# Side-chain changes in a minibinder against a DUF2288 protein

The target is a bacterial DUF2288 domain-containing protein, possibly represented here by a single domain.

Target sequence: MPEDREALLRKEYHSQTARINWHDLQTYYAHGNAISVGSDLNLVEVAVQLGLDNTDQFQQWIADGQIASVHDDQALVWYEVNQELWAVVAPPWLLVQQRT

Its binding site draws on helices (E12, S15, Q16, D24, L25, Y28), strands (A18, R19, I20, V89, W93, L94) and loops (T17, P91, P92). The binder is a 77-residue miniprotein that presents two helices to this surface.

Starting binder sequence: SNLTLEEILSYLKLYAEVHPLVVPQKSKRLIEAIERFAREGTEESKRELLEAIEEMIELNESSARILREYREEIEAH

Backbone model:
């Protein structure tokens, strides 16, 4: 059932989410694989919708400025302080989130 | 799945590269819970220890399911 898949993805992405320092993640930024998730969103929910191939929702988040590729100026700041970020792999992307 | 073999291998590689970064963070939380329960011996610290163990179980079970899914995709190609 589709609901069973969504619940499975949520459990799996939740278990696979961790706080990781930027220096360990920056390679994925350099390859264009890192996506920044705004602090107003639930990181695991974003990963779930990507895994469900919910392109309408993903496009809405892009249009609202709530997800985007990691920008060079942001990456520089994170590099200089070795920022700890919440991270989860949702192929093909590495999703990262700075929480307040 | 409608993924090409190249995409499946790329996704598996990304998973394999990031997963080792997740494990130390989860392991650190478990070690902290072990030390707290050993120090305090309270029902609260015991509950926190059991929760940390369960989180490690869930991580390992999730990882095994993810890898089985990739194995099935590769076998099908």
């Amino acid at each position: 059932m589709p609901e069973d898949r969504e619940a499975l993805l949520r459990k799996e992405y939740h278990s696979q989410t961790a706080r990781i320092n930027w220096h360990d993640l920056q390679t994925y930024y350099a390859h264009g694989n890192a996506i920044s998730v705004g602090s107003d969103l639930n990181l695991v929910e974003v990963a779930v919708q990507l895994g469900l191939d919910n392109t309408d929702q993903f496009q809405q988040w892009i249009a609202d400025g709530q997800i985007a590729s990691v920008h060079d100026d942001q990456a520089l700041v994170w590099y200089e302080v070795n920022q700890e970020l919440w991270a989860v792999v949702a192929p093909p992307w590495l999703l990262v989130q700075q929480r307040t | 799945s409608n993924l090409t073999l190249e995409e499946i291998l790329s996704y598996l590689k990304l998973y394999a590269e990031v997963h080792p970064l997740v494990v130390p963070q989860k392991s650190k939380r478990l070690i902290e819970a072990i030390e707290r329960f050993a120090r305090e011996g309270t029902e609260e610290s015991k509950r926190e220890l059991l929760e940390a163990i369960e989180e490690m179980i869930e991580l390992n079970e999730s990882s095994a399911r993810i890898l089985r899914e990739y194995r099935e995709e590769i076998e099908a190609h």

At the start, binder helix 1 lies against target Y28, V89 and their neighbours and extends to the backbone of target S15 and T17, while helix 2 meets the region around target E12 and Q16. Each round alters the working design, the best variant so far, and is compared with it. All structures and binding effects described here are computed, and experiments would be needed to confirm them.

1. L14R ranks worse than the starting design. In helix 1, the original leucine rests against target Y28, V89 and W93, whereas the arginine variant has no reliably predicted binding position. A charged group is probably costly to bury among these aromatic and aliphatic side chains. Leucine stays.

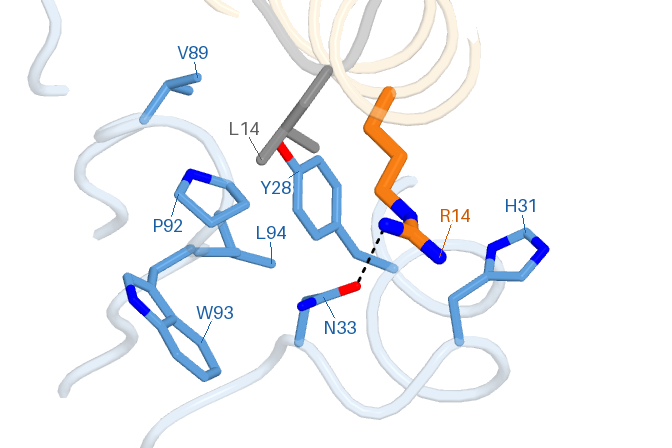
Binder change L14R near target Y28, V89 and W93, with the old side chain in gray, the new one in orange and target residues in blue. The close-ups each come from a single predicted structure, whose polar contacts are dashed; the text counts only contacts that most of the models share.

2. Y15W is expected to enhance affinity greatly. The helix 1 tyrosine only grazes target Q16, but tryptophan forms a hydrogen bond with it. The larger indole ring plausibly brings a donor within reach of the glutamine. W15 enters the working design.

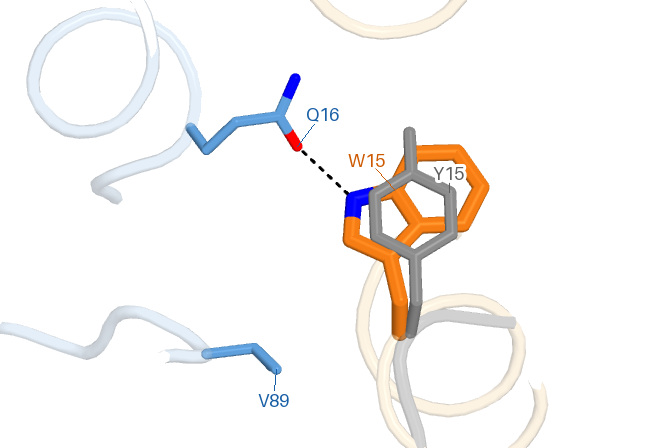
Binder change Y15W with target Q16 and V89.

3. Together, L59S and S62N rank far worse. In helix 2 of the working design, L59 lightly brushes target S15 and Q16, and S62 hydrogen-bonds to target E12 and Q16. The variant cannot be placed with confidence. Asparagine may be too long to reproduce the serine's bonds, or losing leucine may weaken the helix, but the two effects cannot be separated. Neither change is kept.

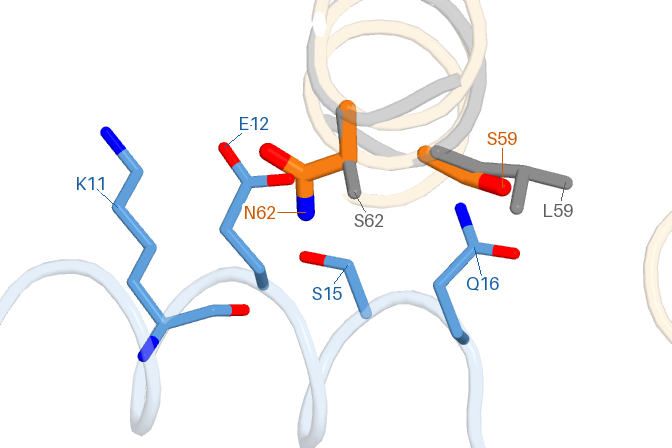
Binder changes L59S and S62N, overlaid on the earlier design's pose, with target K11, E12, S15 and Q16.

4. With L14Y, the design ranks far worse. The leucine's fit against target Y28, V89 and W93 gives way to an uncertain binding arrangement. Although an aromatic ring might seem suited to such neighbours, tyrosine is probably too bulky or rigid for this spot, and it is dropped.

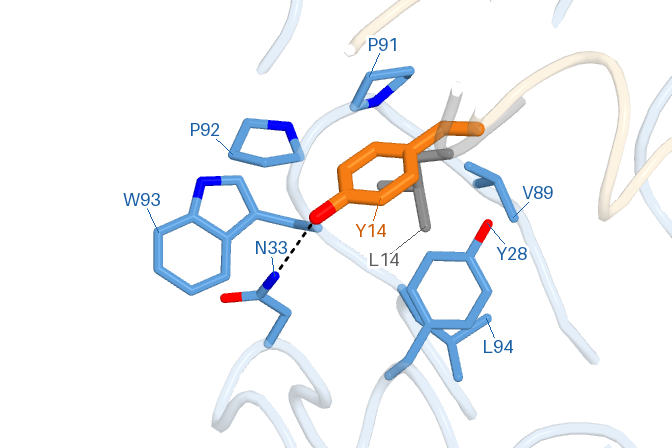
Binder change L14Y among target Y28, V89, W93 and L94.

5. V22W is expected to reduce affinity sharply. This helix 1 valine sits against target A18, and with tryptophan no dependable complex emerges. The small alanine lets the helix approach the target strand closely, which likely leaves little room for an indole. Valine is retained.

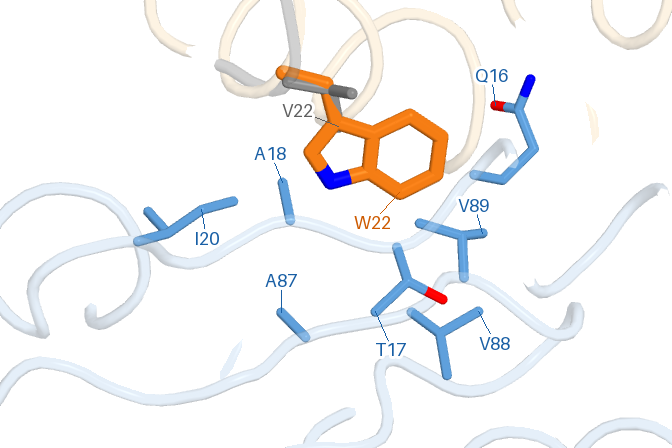
Binder change V22W near target Q16, A18, I20 and V89.

6. The K26A variant ranks far worse. From helix 1, lysine donates hydrogen bonds to the backbone of target S15 and T17. Alanine has neither the reach nor a side-chain donor, and its variant finds no clear position on the target. The lysine appears to act as an anchor and remains in place.

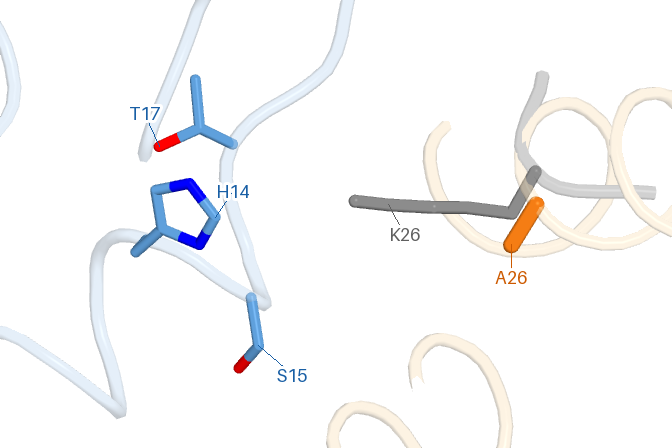
Binder change K26A with target H14, S15 and T17.

7. K26L ranks far worse than the working design. Leucine offers more bulk than alanine but is equally unable to bond to the backbone of target S15 and T17, and the modelled placement is again doubtful. This suggests that the position needs lysine's long reach and amino group, so K26 stays.

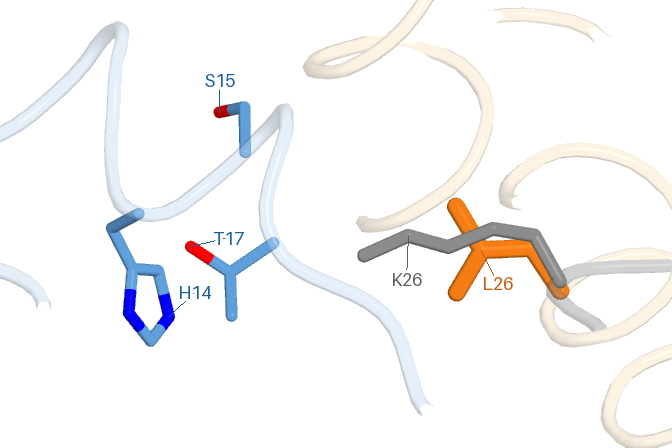
Binder change K26L, superposed on the earlier design's pose, with target H14, S15 and T17.

8. For L21P, the expected result is a large reduction in affinity. The helix 1 leucine leans on target I20 and D24, while the proline variant yields no trustworthy complex. Proline shortens the side chain and removes a backbone hydrogen-bond donor, and directly after binder P20 it may also distort the helix. The change is discarded.

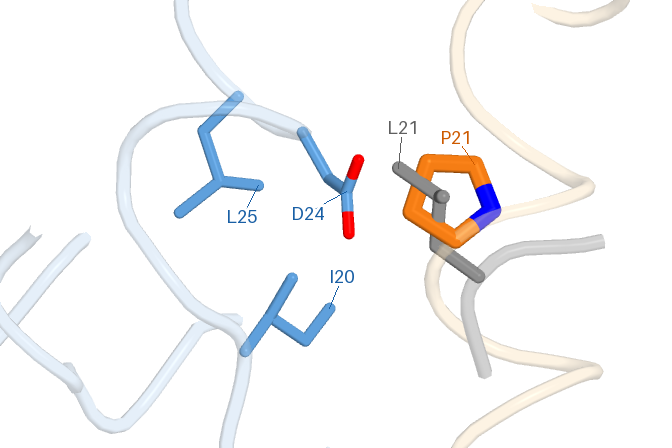
Binder change L21P beside target I20, D24 and L25.

9. Combining E17V with K26Y gives a design that ranks far worse. The replaced glutamate touches and hydrogen-bonds to target Y28, and the lysine bonds to the backbone of target S15 and T17. Without them the binding mode is unresolved. Rounds 6 and 7 suggest that losing lysine could be enough, leaving the cost of E17V unknown. Both original residues remain.

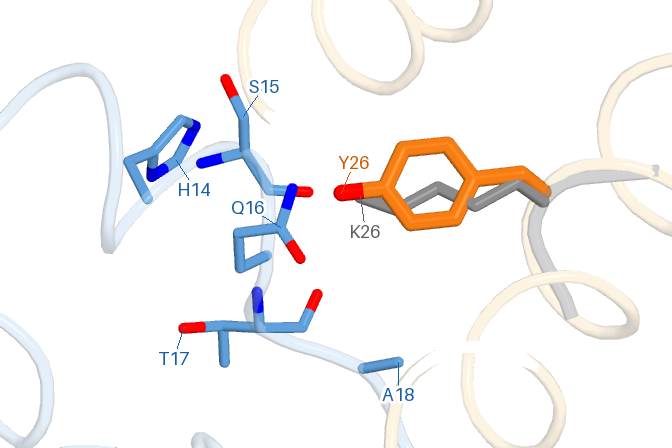
Binder change K26Y, overlaid on the earlier design's pose, with target S15, Q16 and T17.

10. L14I is expected to reduce affinity greatly. Isoleucine matches leucine in size and hydrophobicity, yet no convincing arrangement replaces the contacts with target Y28, V89 and W93. Its branch lies closer to the backbone, so, taken with the arginine and tyrosine results, the position seems to need leucine's particular shape. L14 is kept.

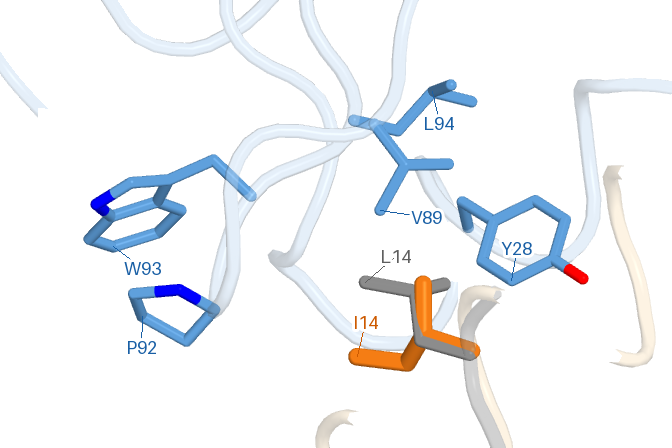
Binder change L14I with target Y28, V89 and W93.

11. V22M leaves the ranking about the same. Methionine preserves the contact with target A18 and also reaches target Q16, but binder K26 loses its hydrogen bond to the backbone of target S15. A flexible chain apparently fits where tryptophan does not, with gain and loss perhaps cancelling. The working design keeps valine.

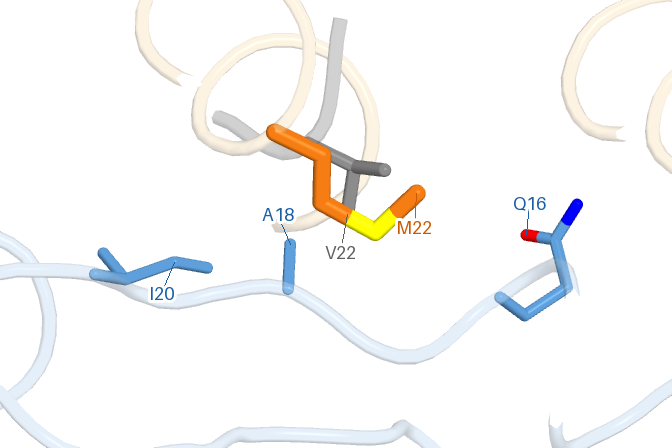
Binder change V22M near target Q16, A18 and I20.

12. Y11V ranks far worse. The helix 1 tyrosine lies against target P91 and P92, and the valine variant's position is poorly defined. Aromatic faces associate well with proline rings, and valine is probably too short to cover this loop. Tyrosine stays.

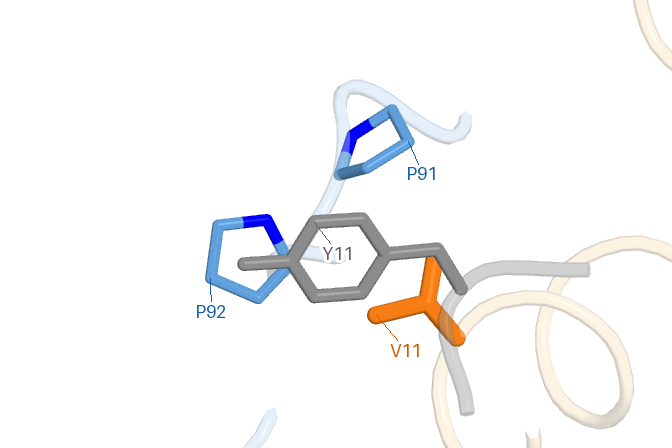
Binder change Y11V beside target P91 and P92.

13. E69R is expected to enhance affinity. The helix 2 glutamate makes no lasting contact with the target, whereas arginine forms a salt bridge with target E12. Binder E58 also comes to rest against target K11. Reversing the charge plausibly turns an unfavourable pairing of acids into an attraction. R69 is carried forward alongside W15.

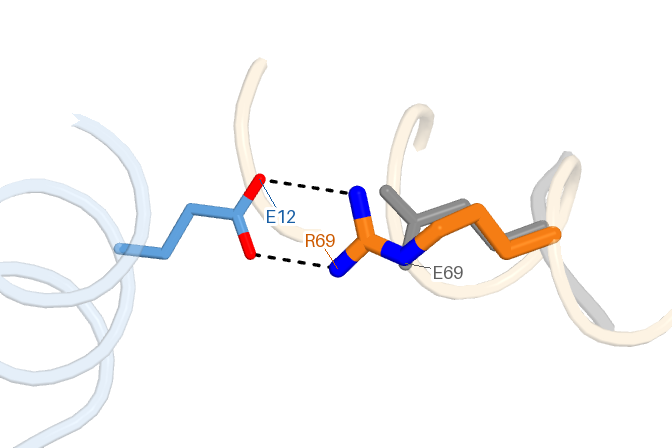
Binder change E69R with target E12.

14. With Q25A, predicted affinity is essentially unchanged. The helix 1 glutamine lies along target A18 and R19, which alanine only just reaches. That contact seems to contribute little, or alanine's preference for helices offsets its loss. The working design is not altered.

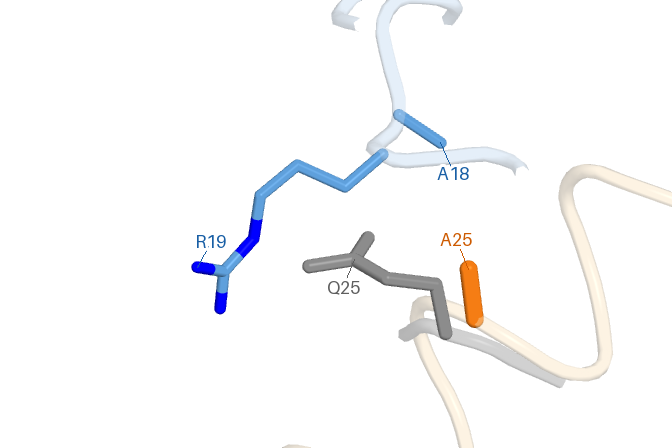
Binder change Q25A with target A18 and R19.

15. K28R and K46R together rank about level with the working design. Neither position, in helix 1 and helix 2 respectively, engages the target consistently before or after. Both changes preserve positive charge away from the interface, which fits the neutral result. They are not adopted.

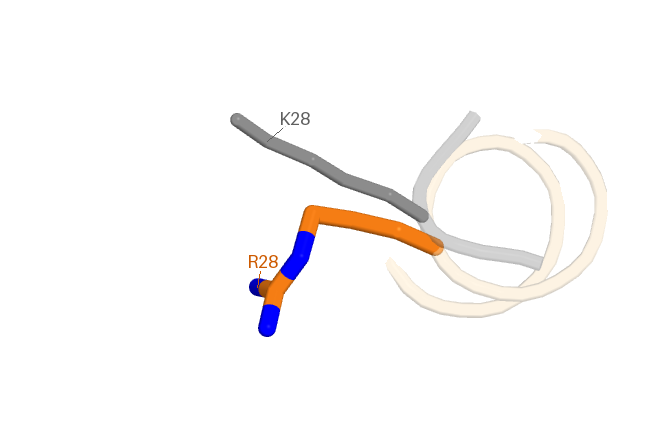
Binder change K28R, with no target residue near enough to be drawn.

16. Pairing L14Y with Q25D is expected to reduce affinity strongly. Tyrosine keeps the leucine's partners, adds target N33, P91, P92 and L94, and hydrogen-bonds to the backbone of target L94. Aspartate stays against target A18 and R19, gaining a salt bridge and a backbone hydrogen bond with the latter. Binder W15 now meets target P91, and binder H19 and L59 engage target Q16. However, the hydrogen bonds from binder W15 to target Q16 and from binder E17 to target Y28 disappear, as does the contact of binder V18 with target L94. In light of round 4, tyrosine may be displacing helix 1 from more valuable interactions, although Q25D is not tested alone. The pair is dropped.

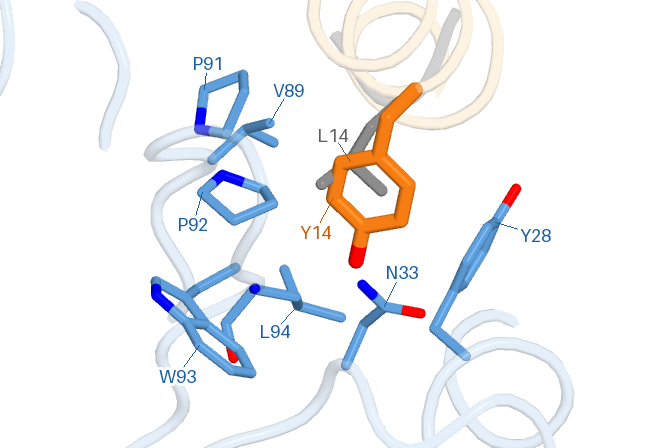
Binder change L14Y amid target Y28, N33, V89, P91, P92, W93 and L94.

17. F37Y makes no appreciable difference to the ranking. Neither ring at this helix 1 position is in steady contact with the target, and the binder seems to tolerate the added hydroxyl. Phenylalanine is retained.

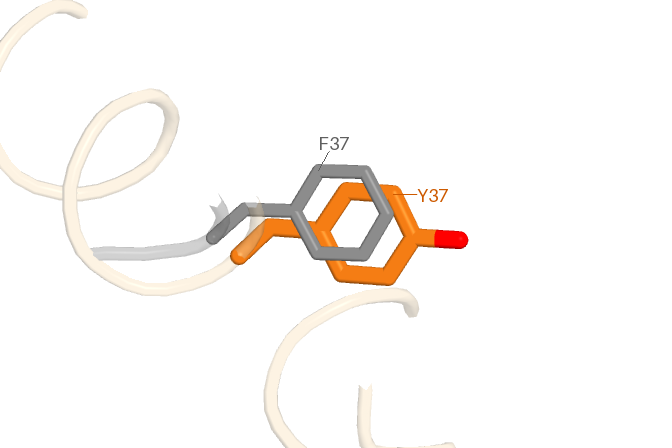
Binder change F37Y, with no target residue within drawing distance.

18. The variant carrying W15L and S63N ranks far worse. Leucine touches target V89 and P91 but gives up the tryptophan's hydrogen bond to target Q16, while asparagine in helix 2 maintains the serine's bond to that glutamine. Binder V18 also parts from target L94, and binder I66 from target Q16. Round 2 makes the loss of tryptophan a likely cause, though the larger asparagine may contribute. Neither change is kept.

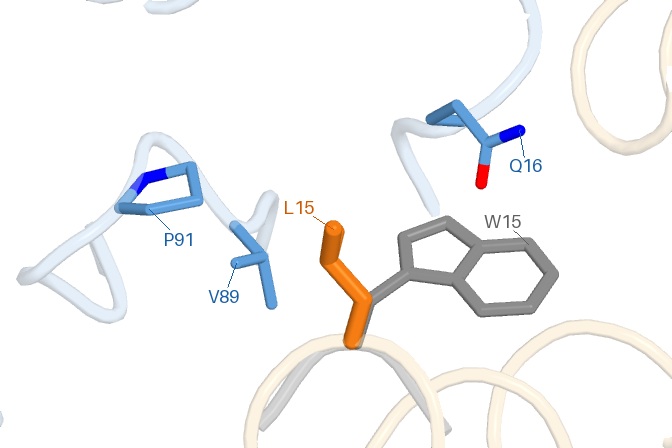
Binder change W15L near target Q16, V89 and P91.

19. P20A with Q25A ranks better. Position 20 in helix 1 has no persistent target contact as either residue, and A25 only skims target A18 and R19, where glutamine sits more closely. Binder I66 gains a contact with target E12, while binder E17 loses its packing against target Y28, binder K26 its bond to the backbone of target S15, and binder E58 its contact with target K11. These shifts do not readily explain the improvement. Since Q25A alone is neutral in round 14, the result points to P20A, by itself or in combination, perhaps because removing proline relaxes the helix. Both changes are kept.

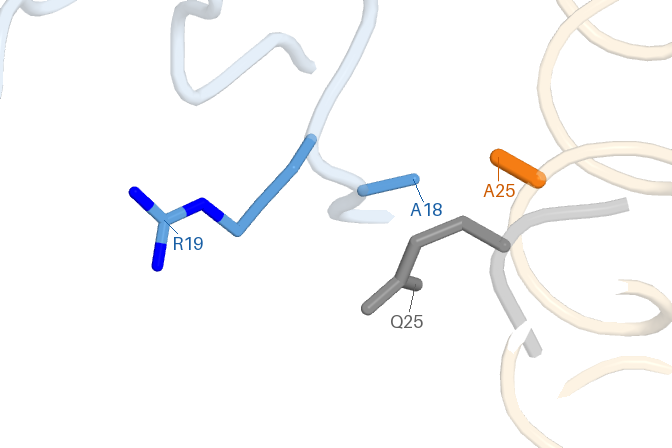
Binder change Q25A beside target A18 and R19.

The best design overall comes from round 19 and carries Y15W, P20A, Q25A and E69R. It ranks far better than the start, and its interface is predicted with confidence.

Final binder sequence: SNLTLEEILSYLKLWAEVHALVVPAKSKRLIEAIERFAREGTEESKRELLEAIEEMIELNESSARILRRYREEIEAH

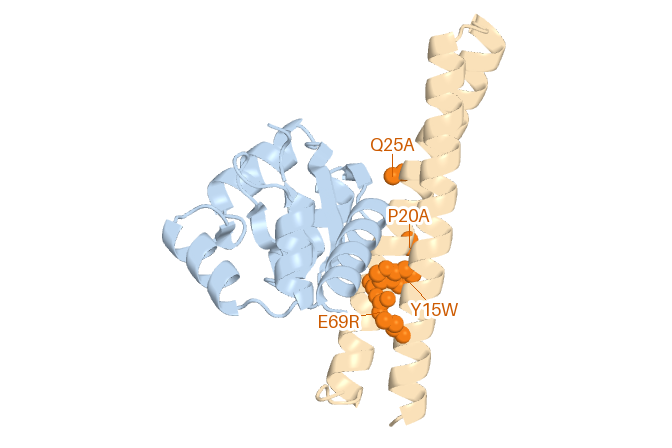
The whole final complex, with the target in pale blue, the binder in pale orange and side chains that differ from the start as orange spheres.

Against this target, the predictions favor a closely fitted, largely nonpolar face on binder helix 1. An aromatic residue at position 11 covers target P91 and P92, and leucine at 14 fits against target Y28, V89, P92 and W93. Binder V18 adjoins the same patch, leucine at 21 meets target I20 and D24, and valine or flexible methionine at 22 suits target A18.

Around that face, they favor well-placed polar groups: tryptophan at binder position 15 for target Q16, lysine at 26 for the backbone of target T17, and arginine at 69 for target E12. Binder S62, S63 and I66 also gather around target Q16, and binder E17 bonds to target Y28, although none of these is changed on its own. Alanines at binder positions 20 and 25 are favored as a pair, while conservative changes at 28, 37 and 46 matter little.

The predictions argue against charge, extra bulk or altered branching at binder position 14, a short side chain at 11, proline at 21, a large ring at 22 and loss of the lysine at 26. They also give no reason to favor added contacts that come at the expense of the existing fit.